Reading a Two-Helix Binder Against a Panacea-Domain Target

The target is an antitoxin SocA-like Panacea domain-containing protein from Campylobacterales, and the sequence shown may be only one domain of it.

Target sequence: MTKSQIVSDKTKAIIAYIINYFQCSGIANKLGKVKLVKILWFADREFMYKYYKQLTDLEYRKMPQGPMPTNIEKILKNMQEKGIIKPFDTSKYGYKQQCFLCLKEPDLNQFSAQEISILDKVIVELQNKSAKQISNQTHDELWNSIEQGKIMPLESVFLQDIIPATQDDVNG

Where does the binder sit? Its site joins target helix residues M48, L142, S145, E155, F158, L159 and I162 with loop residues Y52, E141, I146, E147 and P153. It is largely greasy and aromatic, with acidic residues around it. The binder is a 78-residue minibinder that meets this surface with two helices.

Starting binder sequence: SGLTREERERKERYRLKRQAILDEFFAGLKQALRDPLEAKKTISPAVAKAMFKRRIRELWLEWKAKLKAIRAEEAAEQ

The predicted pose of the binder on its target:
Amino acid sequence: MTKSQIVSDKTKAIIAYIINYFQCSGIANKLGKVKLVKILWFADREFMYKYYKQLTDLEYRKMPQGPMPTNIEKILKNMQEKGIIKPFDTSKYGYKQQCFLCLKEPDLNQFSAQEISILDKVIVELQNKSAKQISNQTHDELWNSIEQGKIMPLESVFLQDIIPATQDDVNG
Amino acid sequence: SGLTREERERKERYRLKRQAILDEFFAGLKQALRDPLEAKKTISPAVAKAMFKRRIRELWLEWKAKLKAIRAEEAAEQ
């Protein structure tokens, strides 16, 4: 029987933290699913690089739009069913996206100072950029060797100390 | 598609070879990460970090060499 929980409560709390941050900043309508995922990806990579462990227990796969957590739709649906978040639709200049409101603030006592520091930094860096302006693609040989749909291990972040990146590689 | 059965089978064989060395590389990265965490009790953090960086470089170069060899083998088989 499939378990009812596909990621840890901690990971759900991190997602809620990000959503609540945008909501409290008055910009909930700037956080769609793709931007949420990019924030999670960058936070997980930066935490791995700095602390040698993953912030969330998300598994990321190579998809056309970039790294995407396995089962992200089910995770968000589960959070909605538990009353943690509520979706709402928005329209911006001819396209629609689903955004979220946080209904239950996460208990900050479960987060370390290191975790909050990384989350806040990544949110601030990305909060005013569109999902299209944010890119985590690289042009390096490793990224190109991963087939679509396959796992993208966060440990690859350590290759940045060995393989120089161009501005395009960082933005791509 | 425009590929014969033999061409599809050859491409699949080399795809699997490339996937195998990529899986090996990723497993090596994960093991290299575990080793520094365990070594913290017996050596200085600076030495552990240097060993980690050296191991990552070794894994990268090994993977690149294997990939080059697979590509040469595939090209020669055409």
């Amino acid at each position: 029987m499939t378990k009812s929980q596909i990621v840890s409560d901690k990971t759900k709390a991190i997602i809620a933290y990000i959503i609540n941050y945008f909501q409290c900043s008055g910009i909930a309508n700037k956080l769609g699913k793709v931007k949420l995922v990019k924030i999670l990806w960058f936070a997980d990579r930066e935490f791995m690089y700095k602390y040698y462990k993953q912030l969330t227990d998300l598994e990321y796969r190579k998809m056309p739009q970039g790294p995407m957590p396995t089962n992200i739709e089910k995770i968000l649906k589960n959070m909605q069913e538990k009353g943690i978040i509520k979706p709402f639709d928005t329209s911006k200049y001819g396209y629609k996206q689903q955004c979220f409101l946080c209904l239950k603030e996460p208990d900050l006592n479960q987060f370390s100072a290191q975790e909050i520091s990384i989350l806040d930094k990544v949110i601030v860096e990305l909060q005013n950029k569109s999902a299209k302006q944010i890119s985590n693609q690289t042009h390096d040989e490793l990224w190109n060797s991963i087939e679509q749909g396959k796992i993208m291990p966060l440990e690859s972040v350590f290759l940045q100390d060995i393989i120089p990146a161009t501005q395009d590689d960082v933005n791509g | 598609s425009g590929l014969t059965r033999e061409e599809r089978e050859r491409k699949e064989r080399y795809r699997l070879k490339r996937q195998a060395i990529l899986d090996e590389f990723f497993a090596g990265l994960k093991q290299a990460l575990r080793d520094p965490l365990e070594a913290k009790k017996t050596i200085s953090p600076a030495v552990a970090k240097a060993m980690f960086k050296r191991r990552i470089r070794e894994l990268w170069l090994e993977w690149k060499a294997k990939l080059k060899a697979i590509r040469a083998e595939e090209a020669a088989e055409q």

In the starting design, helix 1 offers R15, L22, F25, F26, L29, K30 and L33, and helix 2 offers F52, I56, R57, W60, W63, K64, L67 and R71. Every structure and every verdict here is a prediction model's opinion of the interface, not a laboratory measurement.

1. What happens when L37H+F52L+R71E enter the starting design together? The trial ranks level with it, so the starting design remains the best design so far. On helix 1, residue 37 only grazes target Y52, before and after. On helix 2, F52 rests on Y52 and F158, while L52 keeps just a slight touch on Y52. R71 gives up its salt bridge with target E141, since E71 carries the wrong charge for it. Perhaps these contacts matter little here, or the losses are offset; the three mutations cannot be separated.

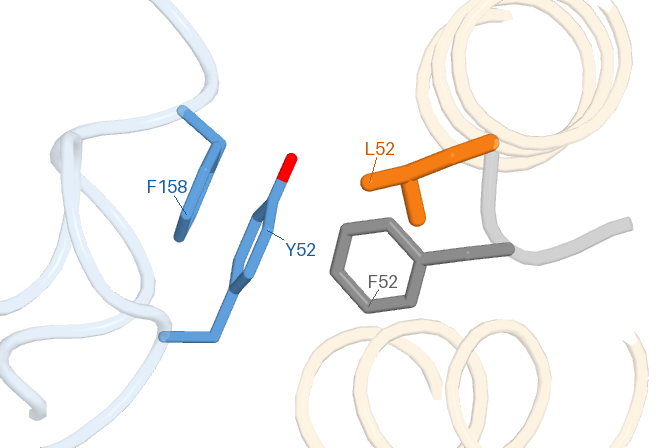
Close-up of F52L with target residues Y52 and F158; the old side chain is gray, the new one orange and the target blue. In every panel, a dashed line is a polar contact in that particular model; some don't hold up in repeat predictions, and the text doesn't count them.

2. Does L37M, alone on helix 1, change the picture? No change is predicted, and the best design so far stands. L37 has only a marginal contact with target Y52, and M37 has no lasting one. Both side chains are uncharged and greasy, and so little contact was at stake that a level result is plausible.

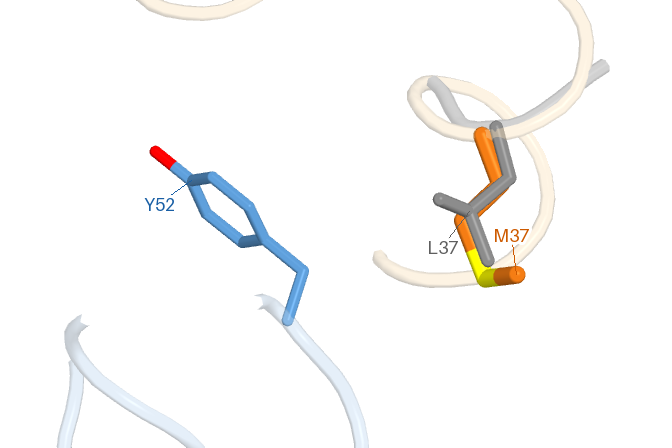
Close-up of L37M with target residue Y52.

3. How does the design respond to L67Y, near the end of helix 2? It is inferior by the score, and the mutation is not kept. L67 lies against target E141, but Y67 finds no steady partner, and neighboring K64 stops packing on E141 too. The larger, more polar tyrosine may simply not settle where leucine did.

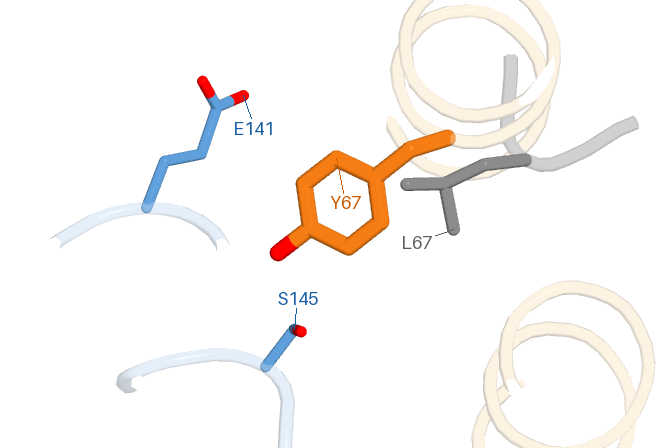
Close-up of L67Y with target residues E141 and S145.

4. What if K30H+W63G+R71N are made at once? The combination is predicted to destabilize the complex severely, and the best design so far is unchanged. Before, K30 on helix 1 lies along target E155, while on helix 2 W63 covers E141, L142 and S145 and R71 pairs with E141. Afterward the model cannot settle on how the binder docks, so no new contacts can be read. Removing the whole tryptophan side chain is a likely contributor, but the trial does not isolate it.

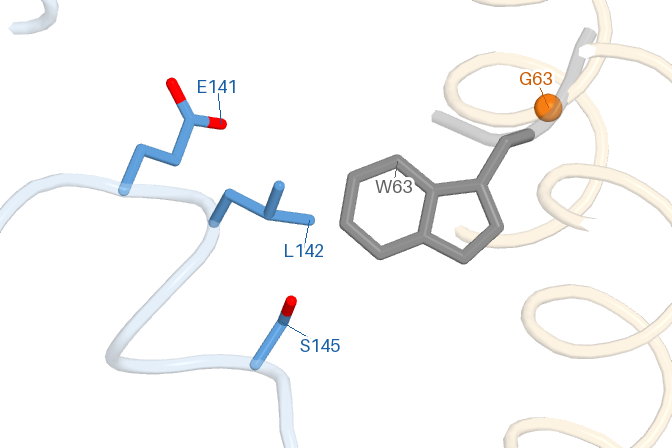
Close-up of W63G with target residues E141, L142 and S145.

5. Can F25V, on helix 1, hold its place? It is expected to be a much weaker binder, and F25 stays. F25 packs on target L142 and L159; V25 only brushes L159, although L29 picks up a contact with L159. Valine is greasy but small, so it probably leaves part of this pocket unfilled.

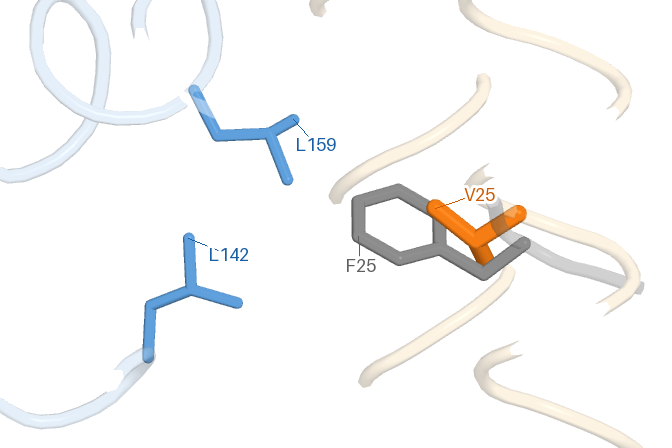
Close-up of F25V with target residues L142 and L159.

6. What do F25L+K53R+A72E do together? This trial ranks higher, and all three mutations are carried forward in the new best design so far. On helix 1, L25 touches L142 only lightly, but L29 now packs on S156 and L159. On helix 2, K53 merely skims target D161, whereas R53 forms a salt bridge with it, and I56 reaches L159. Residue 72 has no steady target contact either way. W63 loses L142, and K64 no longer packs on E141. The new charge pairing may help, but the gain belongs to the set.

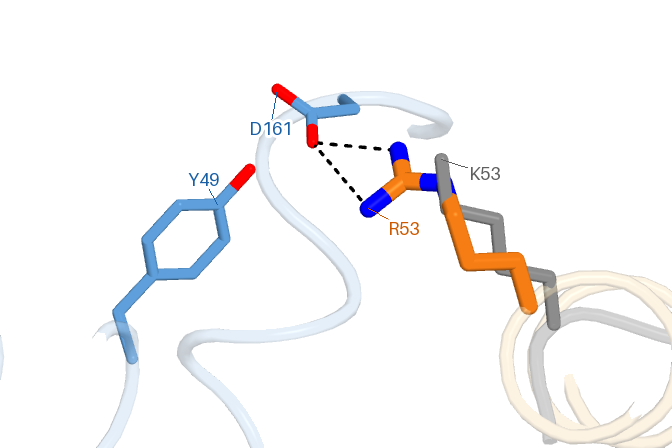
Close-up of K53R with target residues Y49 and D161.

7. How does the interface take F26Y+F52Y+W60S? It ranks far lower, and none of the three is kept. F26 sits on target L142, I146 and P153; F52 on Y52 and F158; W60 on L142, L159, I162 and I163. With the mutations, the predicted docking is no longer dependable. All three add a polar hydroxyl at greasy contacts, and serine is also far smaller than tryptophan, which may explain the fall. Which change does most harm is unknown.

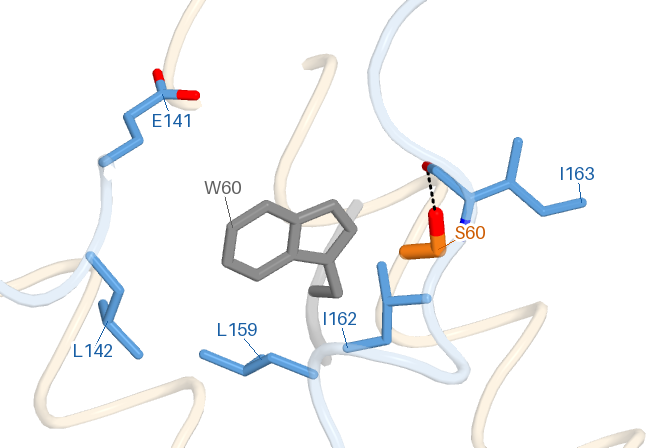
Close-up of W60S with target residues E141, L142, L159, I162 and I163.

8. What does K30P do in the middle of helix 1? Predicted affinity decreases sharply, and K30 remains. Oddly, P30 still meets target E155 and adds P153. Elsewhere D23 pairs with K150, K49 packs on Y52 and R53 hydrogen-bonds to Y52, but L33 loses F158 and K64 loses its salt bridge with E141. Proline fits poorly inside a helix, so the damage may lie in the binder's own shape.

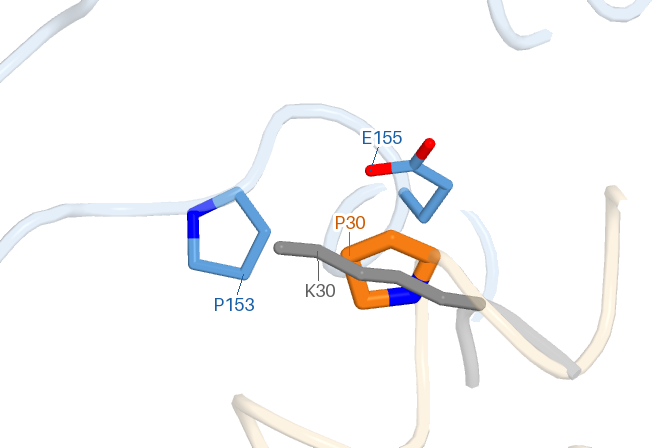
Close-up of K30P with target residues P153 and E155.

9. Is F52L, now tested alone, any different from F52L in company? By itself, in this newer background, it is inferior by the score, and F52 stays. L52 still packs on target Y52 and F158. L37 and K40 gain Y52, and R53 takes up I162 as I56 lets it go. The contact list does not clearly account for the drop; losing the aromatic ring's bulk is one possible reason.

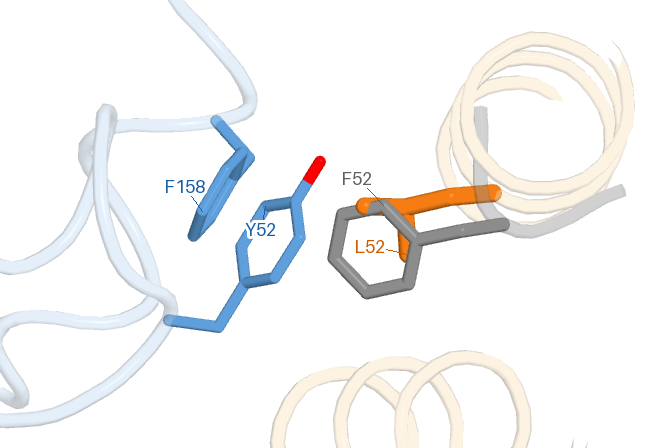
Close-up of F52L with target residues Y52 and F158.

10. Does K49R matter on helix 2? The ranking barely moves, and the best design so far is retained. Both K49 and R49 lightly touch target Y52. Each is long and positively charged, so near equivalence is unsurprising.

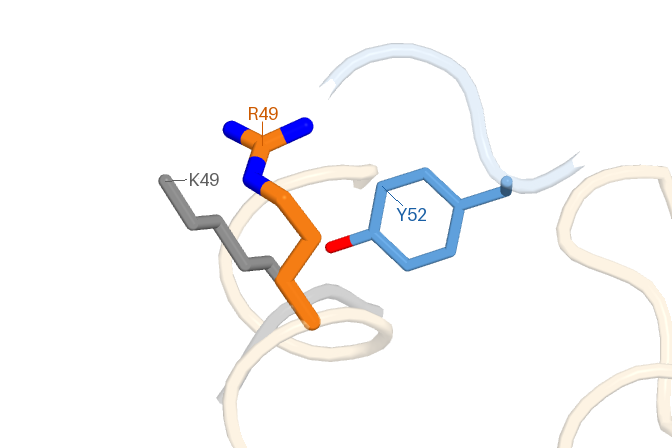
Close-up of K49R with target residue Y52.

11. What becomes of the design with F26L+L29R+L67F? It is expected to be a far weaker binder, and nothing is carried forward. F26 covers target L142, I146 and P153, L29 covers E155, S156 and L159, and L67 just grazes E141. After the mutations the model offers no trustworthy docking. A charged arginine in place of L29, next to greasy L159, is a plausible problem, though the trial cannot single it out.

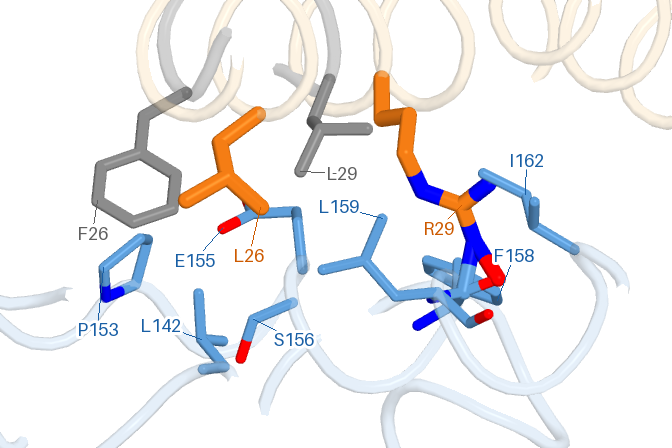
Close-up of F26L and L29R with target residues L142, P153, E155, S156, F158, L159 and I162.

12. And if position 52 becomes polar, as F52N? The design ranks lower, and F52 is kept. N52 loses both target Y52 and F158. L29 also drops S156, L33 drops M48, and R15 ends up near K150, which has the same charge. Small, polar asparagine probably cannot replace a phenylalanine against these aromatic residues.

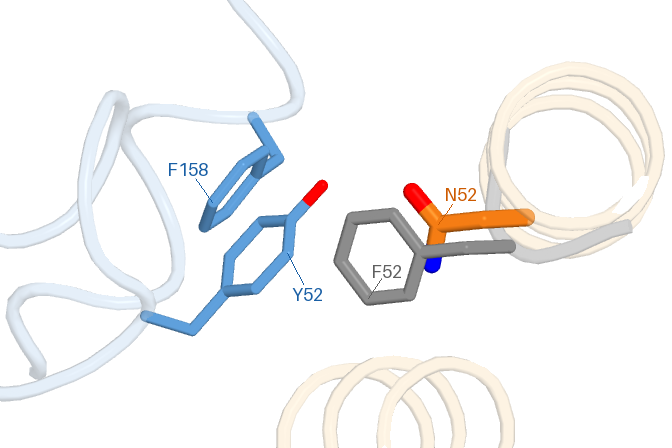
Close-up of F52N with target residues Y52 and F158.

13. Would more bulk at position 25 help, as L25W? The mutation is predicted to destabilize the complex strongly, and L25 stays. W25 itself gains ground, packing on target L142 and L159. Yet L29 loses S156 and L159, and K30 loses E155. The large ring system may crowd its neighbors out of better positions.

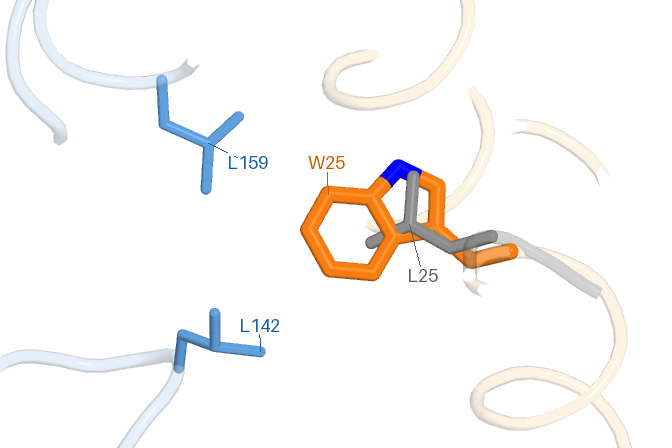
Close-up of L25W with target residues L142 and L159.

14. What follows from R15K+R57L+K64L? The trio is inferior by the score, and the best design so far holds. K15 keeps the salt bridge with target E147 but no longer packs on it, and L57 still packs on I162. K64 pairs with E141 and D169, whereas L64 packs on T166 instead. Losing a positive charge beside two acids may be costly, but the mutations came together.

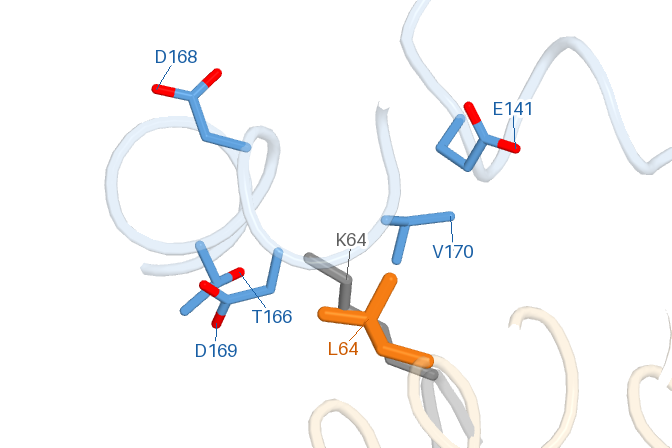
Close-up of K64L with target residues E141, T166, D168, D169 and V170.

15. What does P36H bring to helix 1? It is superior by the score and becomes the new best design so far. P36 has no steady target contact; H36 both hydrogen-bonds to and packs on target Y52, and neighboring L37 packs there too. Histidine is aromatic and polar, which probably suits a tyrosine partner.

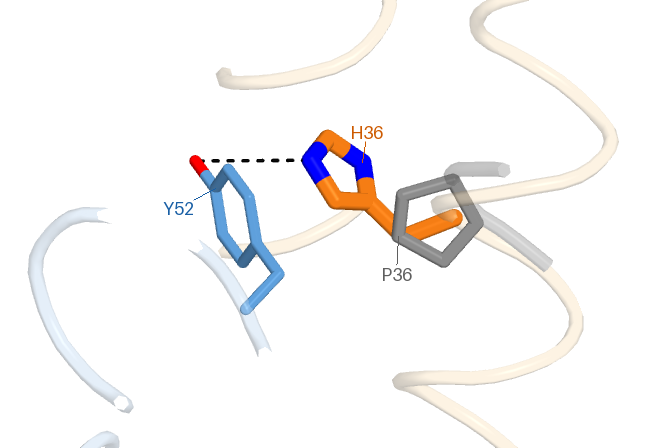
Close-up of P36H with target residue Y52.

16. Can L22E+L37R+R57K improve on that? They rank lower together, and the best design so far stays. E22 keeps target I146 and adds a salt bridge with K150. R37 trades packing on Y52 for a hydrogen bond to its backbone, and K57 still packs on I162. Q19 bonds to E147, D23 pairs with K150 and F26 reaches K150. The contacts, mostly gains, do not explain the loss; swapping two greasy leucines for charged residues may be part of it.

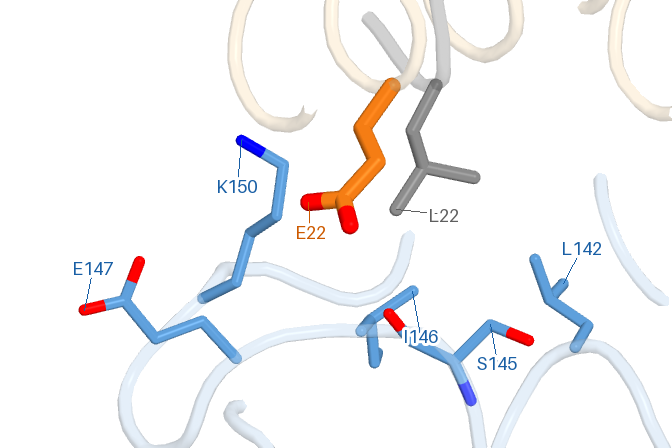
Close-up of L22E with target residues L142, S145, I146, E147 and K150.

Which design ends on top? It is the one from trial 15, carrying F25L, P36H, K53R and A72E relative to the start. It ranks far higher than the starting design, and its modelled interface is confident.

Final binder sequence: SGLTREERERKERYRLKRQAILDELFAGLKQALRDHLEAKKTISPAVAKAMFRRRIRELWLEWKAKLKAIREEEAAEQ

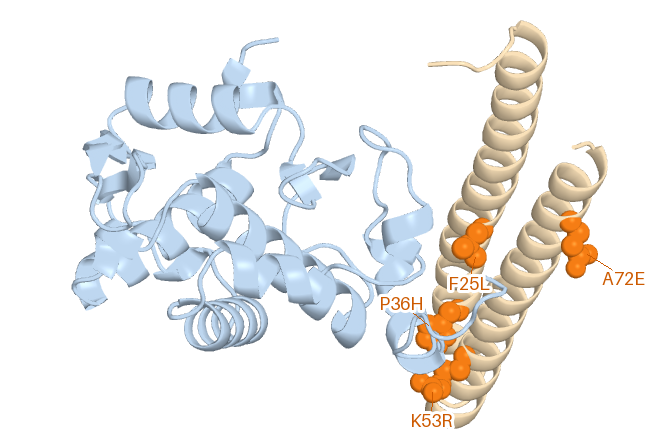
The whole final complex, target pale blue and binder pale orange, with side chains that differ from the start as orange spheres.

What, then, does this target want from a binder? The predictions favor a greasy helix 1 face, with L22, F26, L29 and L33 over the target's I146, L142, P153, L159 and F158. Position 25 calls for a mid-sized greasy residue: valine and tryptophan each fare far worse, while leucine arrives within a successful set. Position 36 favors histidine beside Y52, and K30 should not become proline.

On helix 2, the predictions favor phenylalanine at 52, since leucine and asparagine alone both rank lower, although leucine was neutral within the first set. W60 and W63 supply broad contact, and the trials that shrank them failed badly, but always alongside other mutations. Positive charge suits the acidic residues: R15 for E147, R53 for D161 and K64 for E141, though no trial tests these alone. L67 is better left than changed to tyrosine, while positions 37 and 49 tolerate close relatives. Above all, a new contact is not a guarantee: W25, P30 and E22 all gained some in designs that ranked lower.